Client: A lone arginine stands among the many acidic residues of a site on this Listeria DUF2577 family protein. How does my antibody Fv meet it?

Target: MKRQIQQIVMGIMQTSGSADFIPALVVSDTPLRIKIKDNDKLILEDEQLILSETVSEKALASGDSVMLGQLQGGQQFFVIDKIAR

Starting design: VH: DVQLQESGPSLVKPSQTLSLTCSVTGDSVSSGDWSWIRKFPGNRLEYMGYVFSEGKTGYNPSLKSRISITRDTSKNQYYLDLNSVTTEDTATYYCANTVKAYWGQGTLVTVSA VL: DIVLTQSPATLSVTPGNSVSLSCRASQSVGAYLHWYQQKSHESPRLLIKAASSLMSGIPSRFSGSGSGTDFTLSINSVETEDFGMYFCQQYVKSPLTFGGGTKLEIK

Folding the sequences together gives this model.
């Protein structure tokens, strides 16, 4: 009983996901698609993306580098801003 | 310098599959964003879907059960298949790369018994 | 789906006069809005990218403004070659959607 409860709690904690800051690349702007790192299969779009007011008012373009904030749960990403060059 | 050209039948019967080809010159369909868009009578435009790098596709939910977009990189072509058409699918069909703003000339497809 | 409502449906103008075309979105699209021109028997032509960025080769008499839900395409001193259909298009969220269009015609 006690061990089962501990294993369930550890599993929940490990799968809950933490927030993180992640550099990414805009690979398409019609619609907006963003690739994390050099992983061509990890492409974010639509409801996975939450735009900051900055990137909402100043449209991103293909080739832009951005900083993402990964929300708890790992399913959604906040697009913070372009990374300056 | 980039050219897109639609080809396929101008008349399709209800319940059949509408199949169109986009032939691309001056760029490669193996990368980038390649789309199909249609214009209904009455000037309403509808984005149908795309094929993107590595074969990823995205379809308008209104068409998702009926639409397929594929490509053949050896022929530098990409394709539209629209199943179970009705007269409401009568439209001018365009292939396009909307990121680079390249459009084909469009082809009128009439769905009629 | 994000609905784009263009007004007026038809706009009659004498060449030399200026006009403004309206596009209103059912929810914010930020600056993620394109303007297209389509003349008879031609494909759509991208005029303005990202609400206000004029495409290369487009005359400077065209301009775009707005953000969020209200957008305007302005044409200063309309020329005879400008008559035709104008569409706005949002590209912030799938599915991509177009406005119903404004027909610009000679008065």

Consultant: That is Arg33, modelled in a salt bridge with heavy Asp33 and against heavy Tyr50 and heavy Phe52. I number each chain sequentially and label antibody residues heavy or light; unlabelled residues are the target's. Every structure and binding effect here is a computed prediction, not a measurement.

Client: What about light A31L with light Y32K?

Consultant: Predicted affinity decreases sharply. Light Ala31 makes a backbone hydrogen bond with Ser56, while light Tyr32 rests on Leu51, Ser56 and Ala59 and hydrogen-bonds to the backbone of Val55 and Leu60. The mutant has no reliable placement; lysine probably cannot replace that ring.

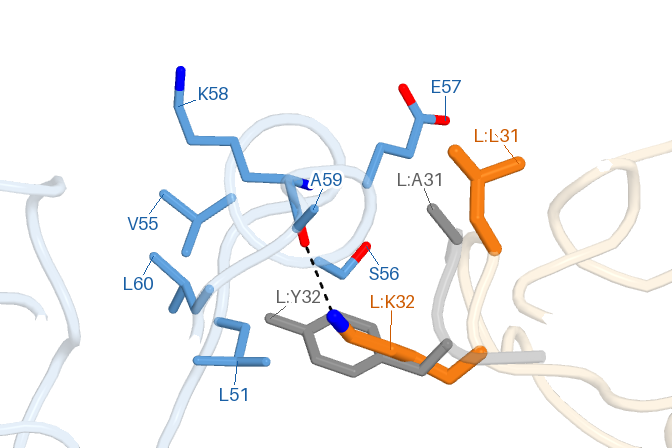
Light A31L and Y32K near Leu51, Ser56 and Glu57, with old side chains gray, new ones orange and target residues blue. Throughout, dashed lines are the polar contacts of just the one model drawn; a bond that most other predictions lack is treated as absent in the text.

Client: And light A31P with light S94L?

Consultant: The predicted effect is strongly negative, with no dependable complex. Proline lacks the backbone NH that may bond to Ser56, and leucine lacks the hydroxyl light Ser94 offers Asp46. Either could matter.

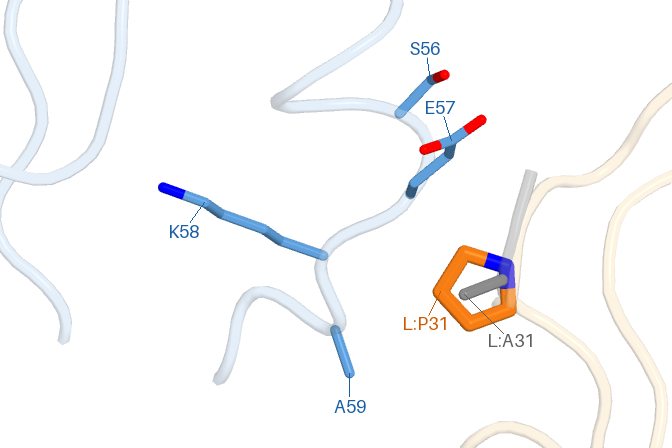
Light A31P beside Ser56 and Glu57.

Client: Heavy T98K and light G30Q?

Consultant: They are predicted to weaken binding greatly, leaving the docking uncertain. The originals only graze Thr30 and Ser56, respectively, so lost contacts explain little.

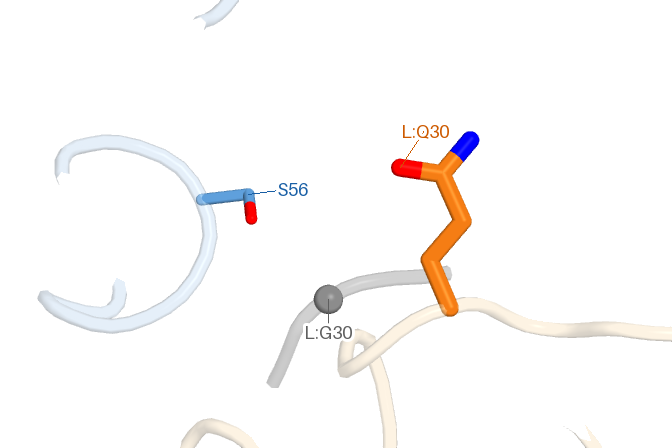
Light G30Q beside Ser56.

Client: Suppose light A31L accompanies heavy E54K.

Consultant: This mutant is predicted to impair binding severely and cannot be placed reliably. Heavy Glu54 only brushes Asp40 and Lys41. Light Leu31 recurs, so bulk near Ser56 and Glu57 is a suspect.

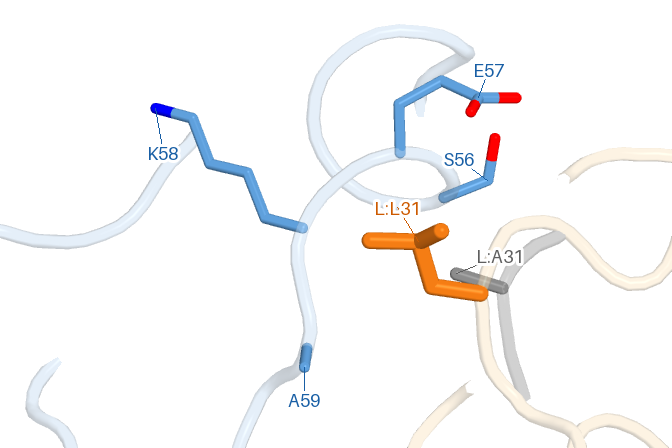
Light A31L near Ser56, Glu57 and Lys58.

Client: How about heavy F52Y, heavy E54Q and light Y91F?

Consultant: Predicted affinity decreases steeply, and no trustworthy arrangement emerges. Heavy Phe52 lies against Val27, Ser28, Arg33 and Ile43, and light Tyr91 against Asp29 and Thr30. Adding or removing a hydroxyl might disturb these fits, but the cause is unresolved.

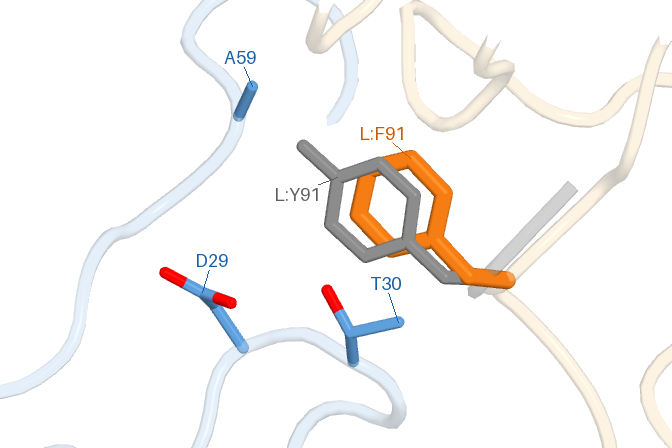
Light Y91F beside Asp29 and Thr30.

Client: Heavy S53L, heavy V99T and light S94T?

Consultant: The predicted effect is positive, making this the current lead. Light Thr94 keeps the hydrogen bonds to Asp46 and adds packing against it and Pro31, plausibly through its extra methyl. Heavy Leu53 and heavy Thr99 make only glancing contacts, while heavy Thr98 now bonds to Thr30's backbone. No swap earns sole credit.

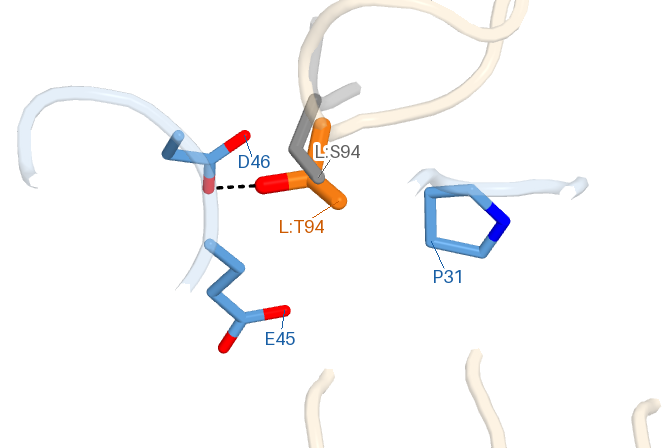
Light S94T beside Pro31 and Asp46.

Client: From there, heavy Y50K with heavy T99S?

Consultant: That is predicted to weaken binding drastically, with no credible docking. Heavy Tyr50 leans on Arg33, so lysine would replace a ring with a like charge. Heavy Thr99 has little contact to lose.

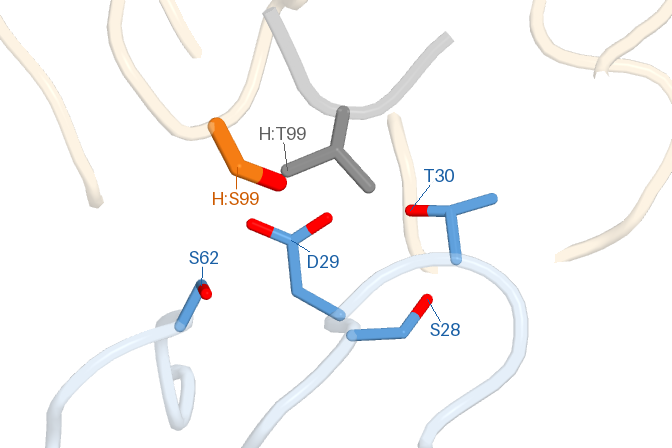
Heavy T99S near Asp29, Thr30 and Ser62.

Client: Light G30N and light T94L?

Consultant: Here the predicted effect is heavily negative, and the placement is doubtful. Leucine again removes the hydroxyl facing Asp46, a likely cost, though replacing light Gly30 may contribute.

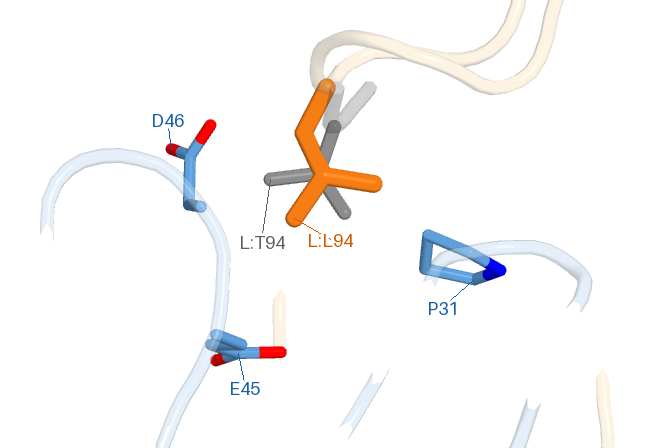
Light T94L beside Pro31 and Asp46.

Client: What of light G30S with light Y32E?

Consultant: Predicted affinity decreases a great deal, and no convincing complex forms. Glutamate would put a charge where the tyrosine ring covers Leu32, Leu51 and Ala59, presumably a poor match.

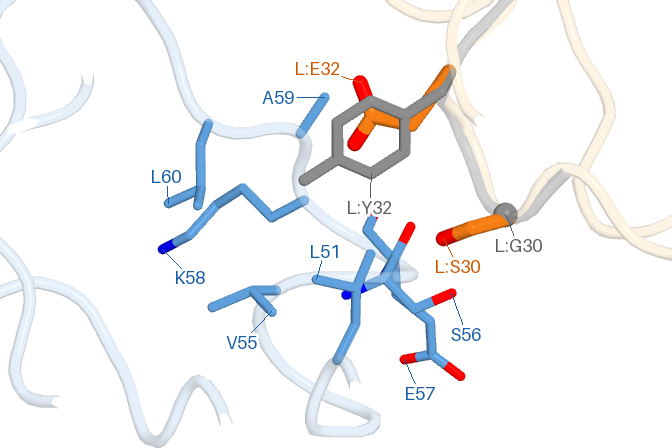
Light G30S and Y32E overlaid on the current lead's pose, near Leu51, Ser56 and Ala59.

Client: Heavy L53M plus light G30F?

Consultant: The pair is predicted to impair binding. Heavy Met53 settles against Ile43, and light Phe30 against Leu51 and Ser56, both closer contacts than before. However, light Tyr32 loses its packing on Ser56, so the new ring may compete with it.

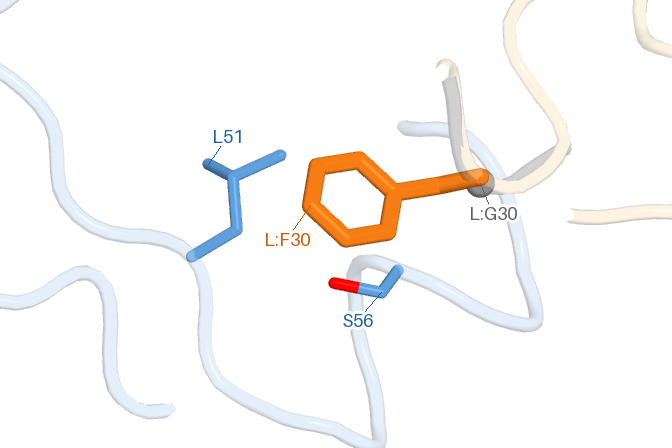
Light G30F beside Leu51 and Ser56.

Client: Light Y32A, H34T and Y91L together?

Consultant: They are predicted to weaken binding. The antibody shifts, light Ala32 gives up the tyrosine's contacts, and light Thr34 loses the histidine's hydrogen bond to Thr30. Light Leu91 keeps Thr30 but leaves Asp29. New heavy-chain packing on Val27, Asp40 and Ile43 apparently cannot compensate.

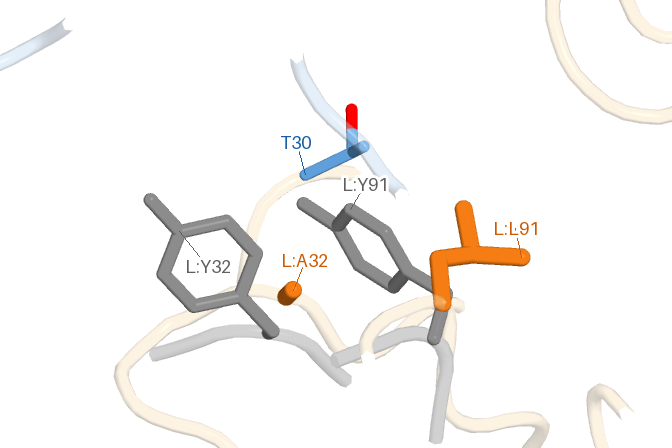
Light Y32A and Y91L near Thr30, with the old binder overlaid on the new pose.

Client: Heavy Y50D, light Y32M and light A50F?

Consultant: The predicted effect is very negative, without a dependable structure. Aspartate could in principle pair with Arg33, but the tyrosines covering Arg33 and Leu51 both go. Phenylalanine might also crowd Ala59, which light Ala50 just reaches.

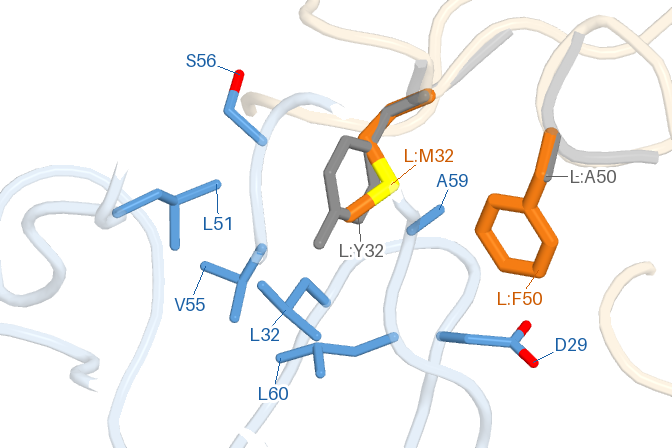
Light Y32M and A50F overlaid on the current lead's pose, near Leu51, Ser56 and Ala59.

Client: And heavy T99D with light V92I?

Consultant: Predicted affinity increases, and this becomes the current lead. Heavy Asp99 turns faint contacts into hydrogen bonds with Ser62 and Asp29's backbone, despite Asp29's like charge. Light Ile92 nestles against Leu51, which valine only skims. These gains seem to outweigh heavy Asp33's lost bond to Ser28.

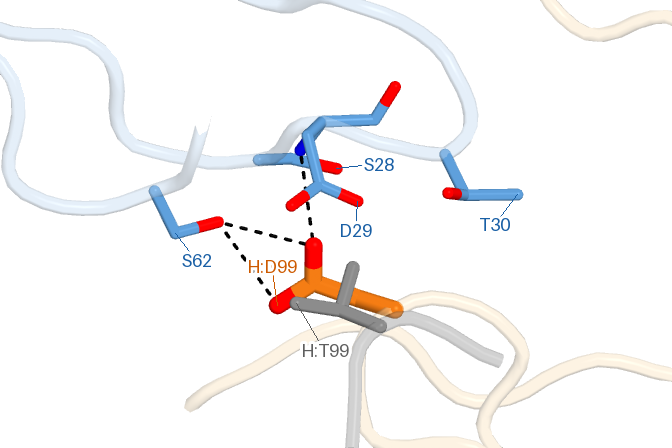
Heavy T99D beside Asp29 and Ser62.

Client: Then light Y32L and light I92L?

Consultant: This mutant is predicted to impair binding. Light Leu32 retains only Ser56 and has no hydroxyl for the target's backbone. Light Leu92 loses Leu51, suggesting that branching matters as well as hydrophobicity.

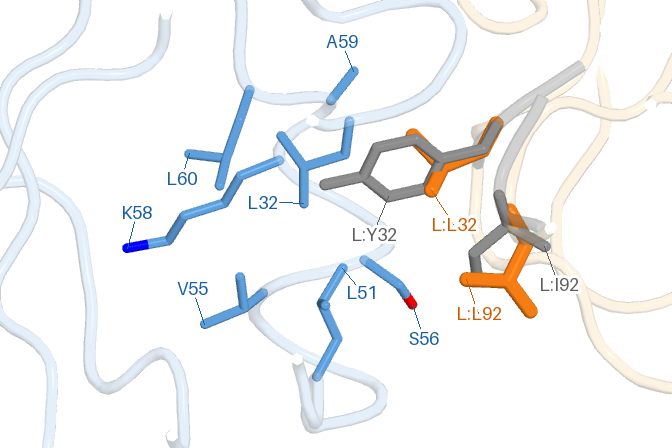
Light Y32L and I92L near Leu51, Val55 and Ser56.

Client: Heavy D99V with light I92V?

Consultant: Predicted affinity decreases. Heavy Val99 touches Ser28 but loses the bonds to Asp29 and Ser62, and light Val92 falls back from Leu51. This supports the aspartate and isoleucine jointly, without separating them.

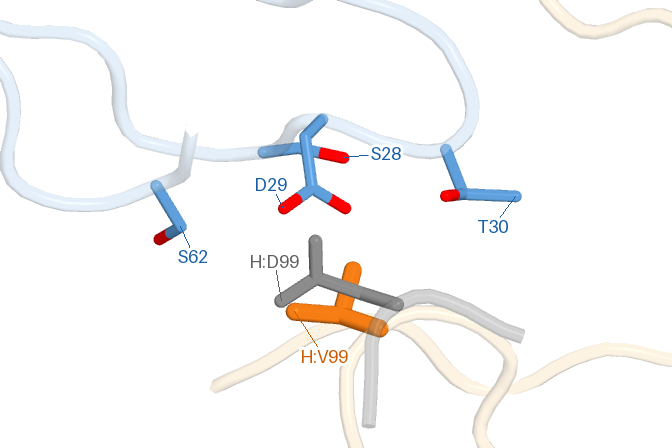
Heavy D99V near Ser28, Asp29 and Ser62.

Client: Heavy L53W and light T94S?

Consultant: The predicted effect is negative. Tryptophan spreads beyond Ile43 to Val27, Lys35 and Asp40, but light Ser94 keeps only its side-chain bond to Asp46, losing the backbone bond and the packing. Broader contact at one end may not repay a looser fit at the other.

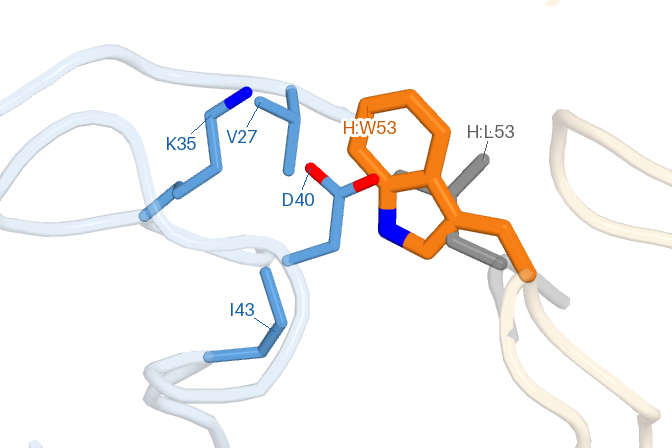
Heavy L53W among Val27, Lys35, Asp40 and Ile43.

Client: What about heavy D33L with heavy T98L?

Consultant: They are predicted to strengthen binding and are carried forward. Heavy Leu33 trades the Arg33 salt bridge for packing on Pro31, and heavy Leu98 trades a hydrogen bond to Thr30's backbone for nonpolar contact with that residue. Heavy Tyr50 now hydrogen-bonds to Arg33, dropping Glu45. Covering this loop plausibly outweighs the lost polar bonds.

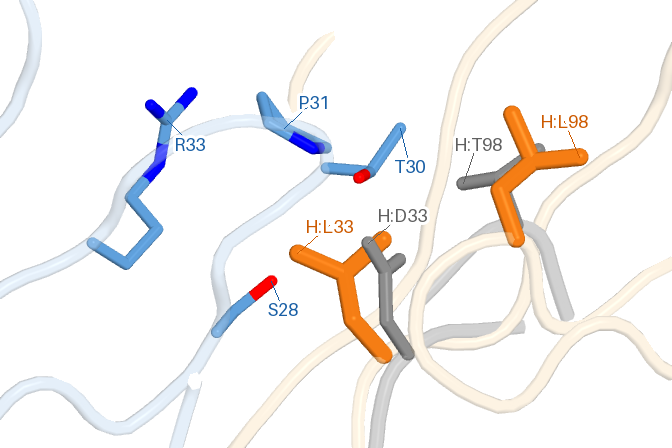
Heavy D33L and T98L near Thr30, Pro31 and Arg33.

Client: Which design comes out best overall?

Consultant: That last mutant, with a confidently modelled interface and predicted affinity far above the start. It carries heavy D33L, S53L, T98L and V99D, plus light V92I and S94T.

Final design: VH: DVQLQESGPSLVKPSQTLSLTCSVTGDSVSSGLWSWIRKFPGNRLEYMGYVFLEGKTGYNPSLKSRISITRDTSKNQYYLDLNSVTTEDTATYYCANLDKAYWGQGTLVTVSA VL: DIVLTQSPATLSVTPGNSVSLSCRASQSVGAYLHWYQQKSHESPRLLIKAASSLMSGIPSRFSGSGSGTDFTLSINSVETEDFGMYFCQQYIKTPLTFGGGTKLEIK

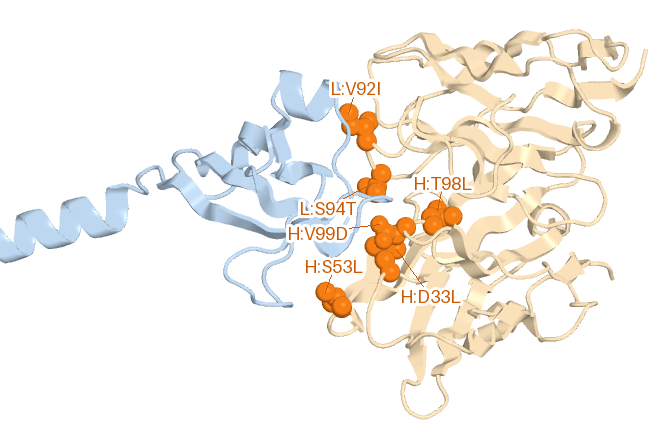
The whole final complex, with the target pale blue, the binder pale orange and side chains changed from the start as orange spheres.

Client: So what does this target want?

Consultant: The predictions favor nonpolar cover over Thr30 and Pro31, from heavy Leu33, heavy Leu98, light Tyr91 and light Leu96, with aromatic heavy Tyr50 and heavy Phe52 against Arg33. Around Leu51 they favor light Ile92 and light Tyr32, whose ring packs while its hydroxyl reaches the target's backbone. Polar anchors complete the site: light Thr94 to Asp46, heavy Asp99 to Ser62 and Asp29's backbone, light His34 to Thr30, and salt bridges from light Lys49 to Asp29 and heavy Lys56 to Glu45.

They disfavor replacing light Tyr32 or heavy Tyr50, enlarging light Gly30 or light Ala31, and putting leucine opposite Asp46. Since the swaps always come in groups, each single-position preference remains an inference.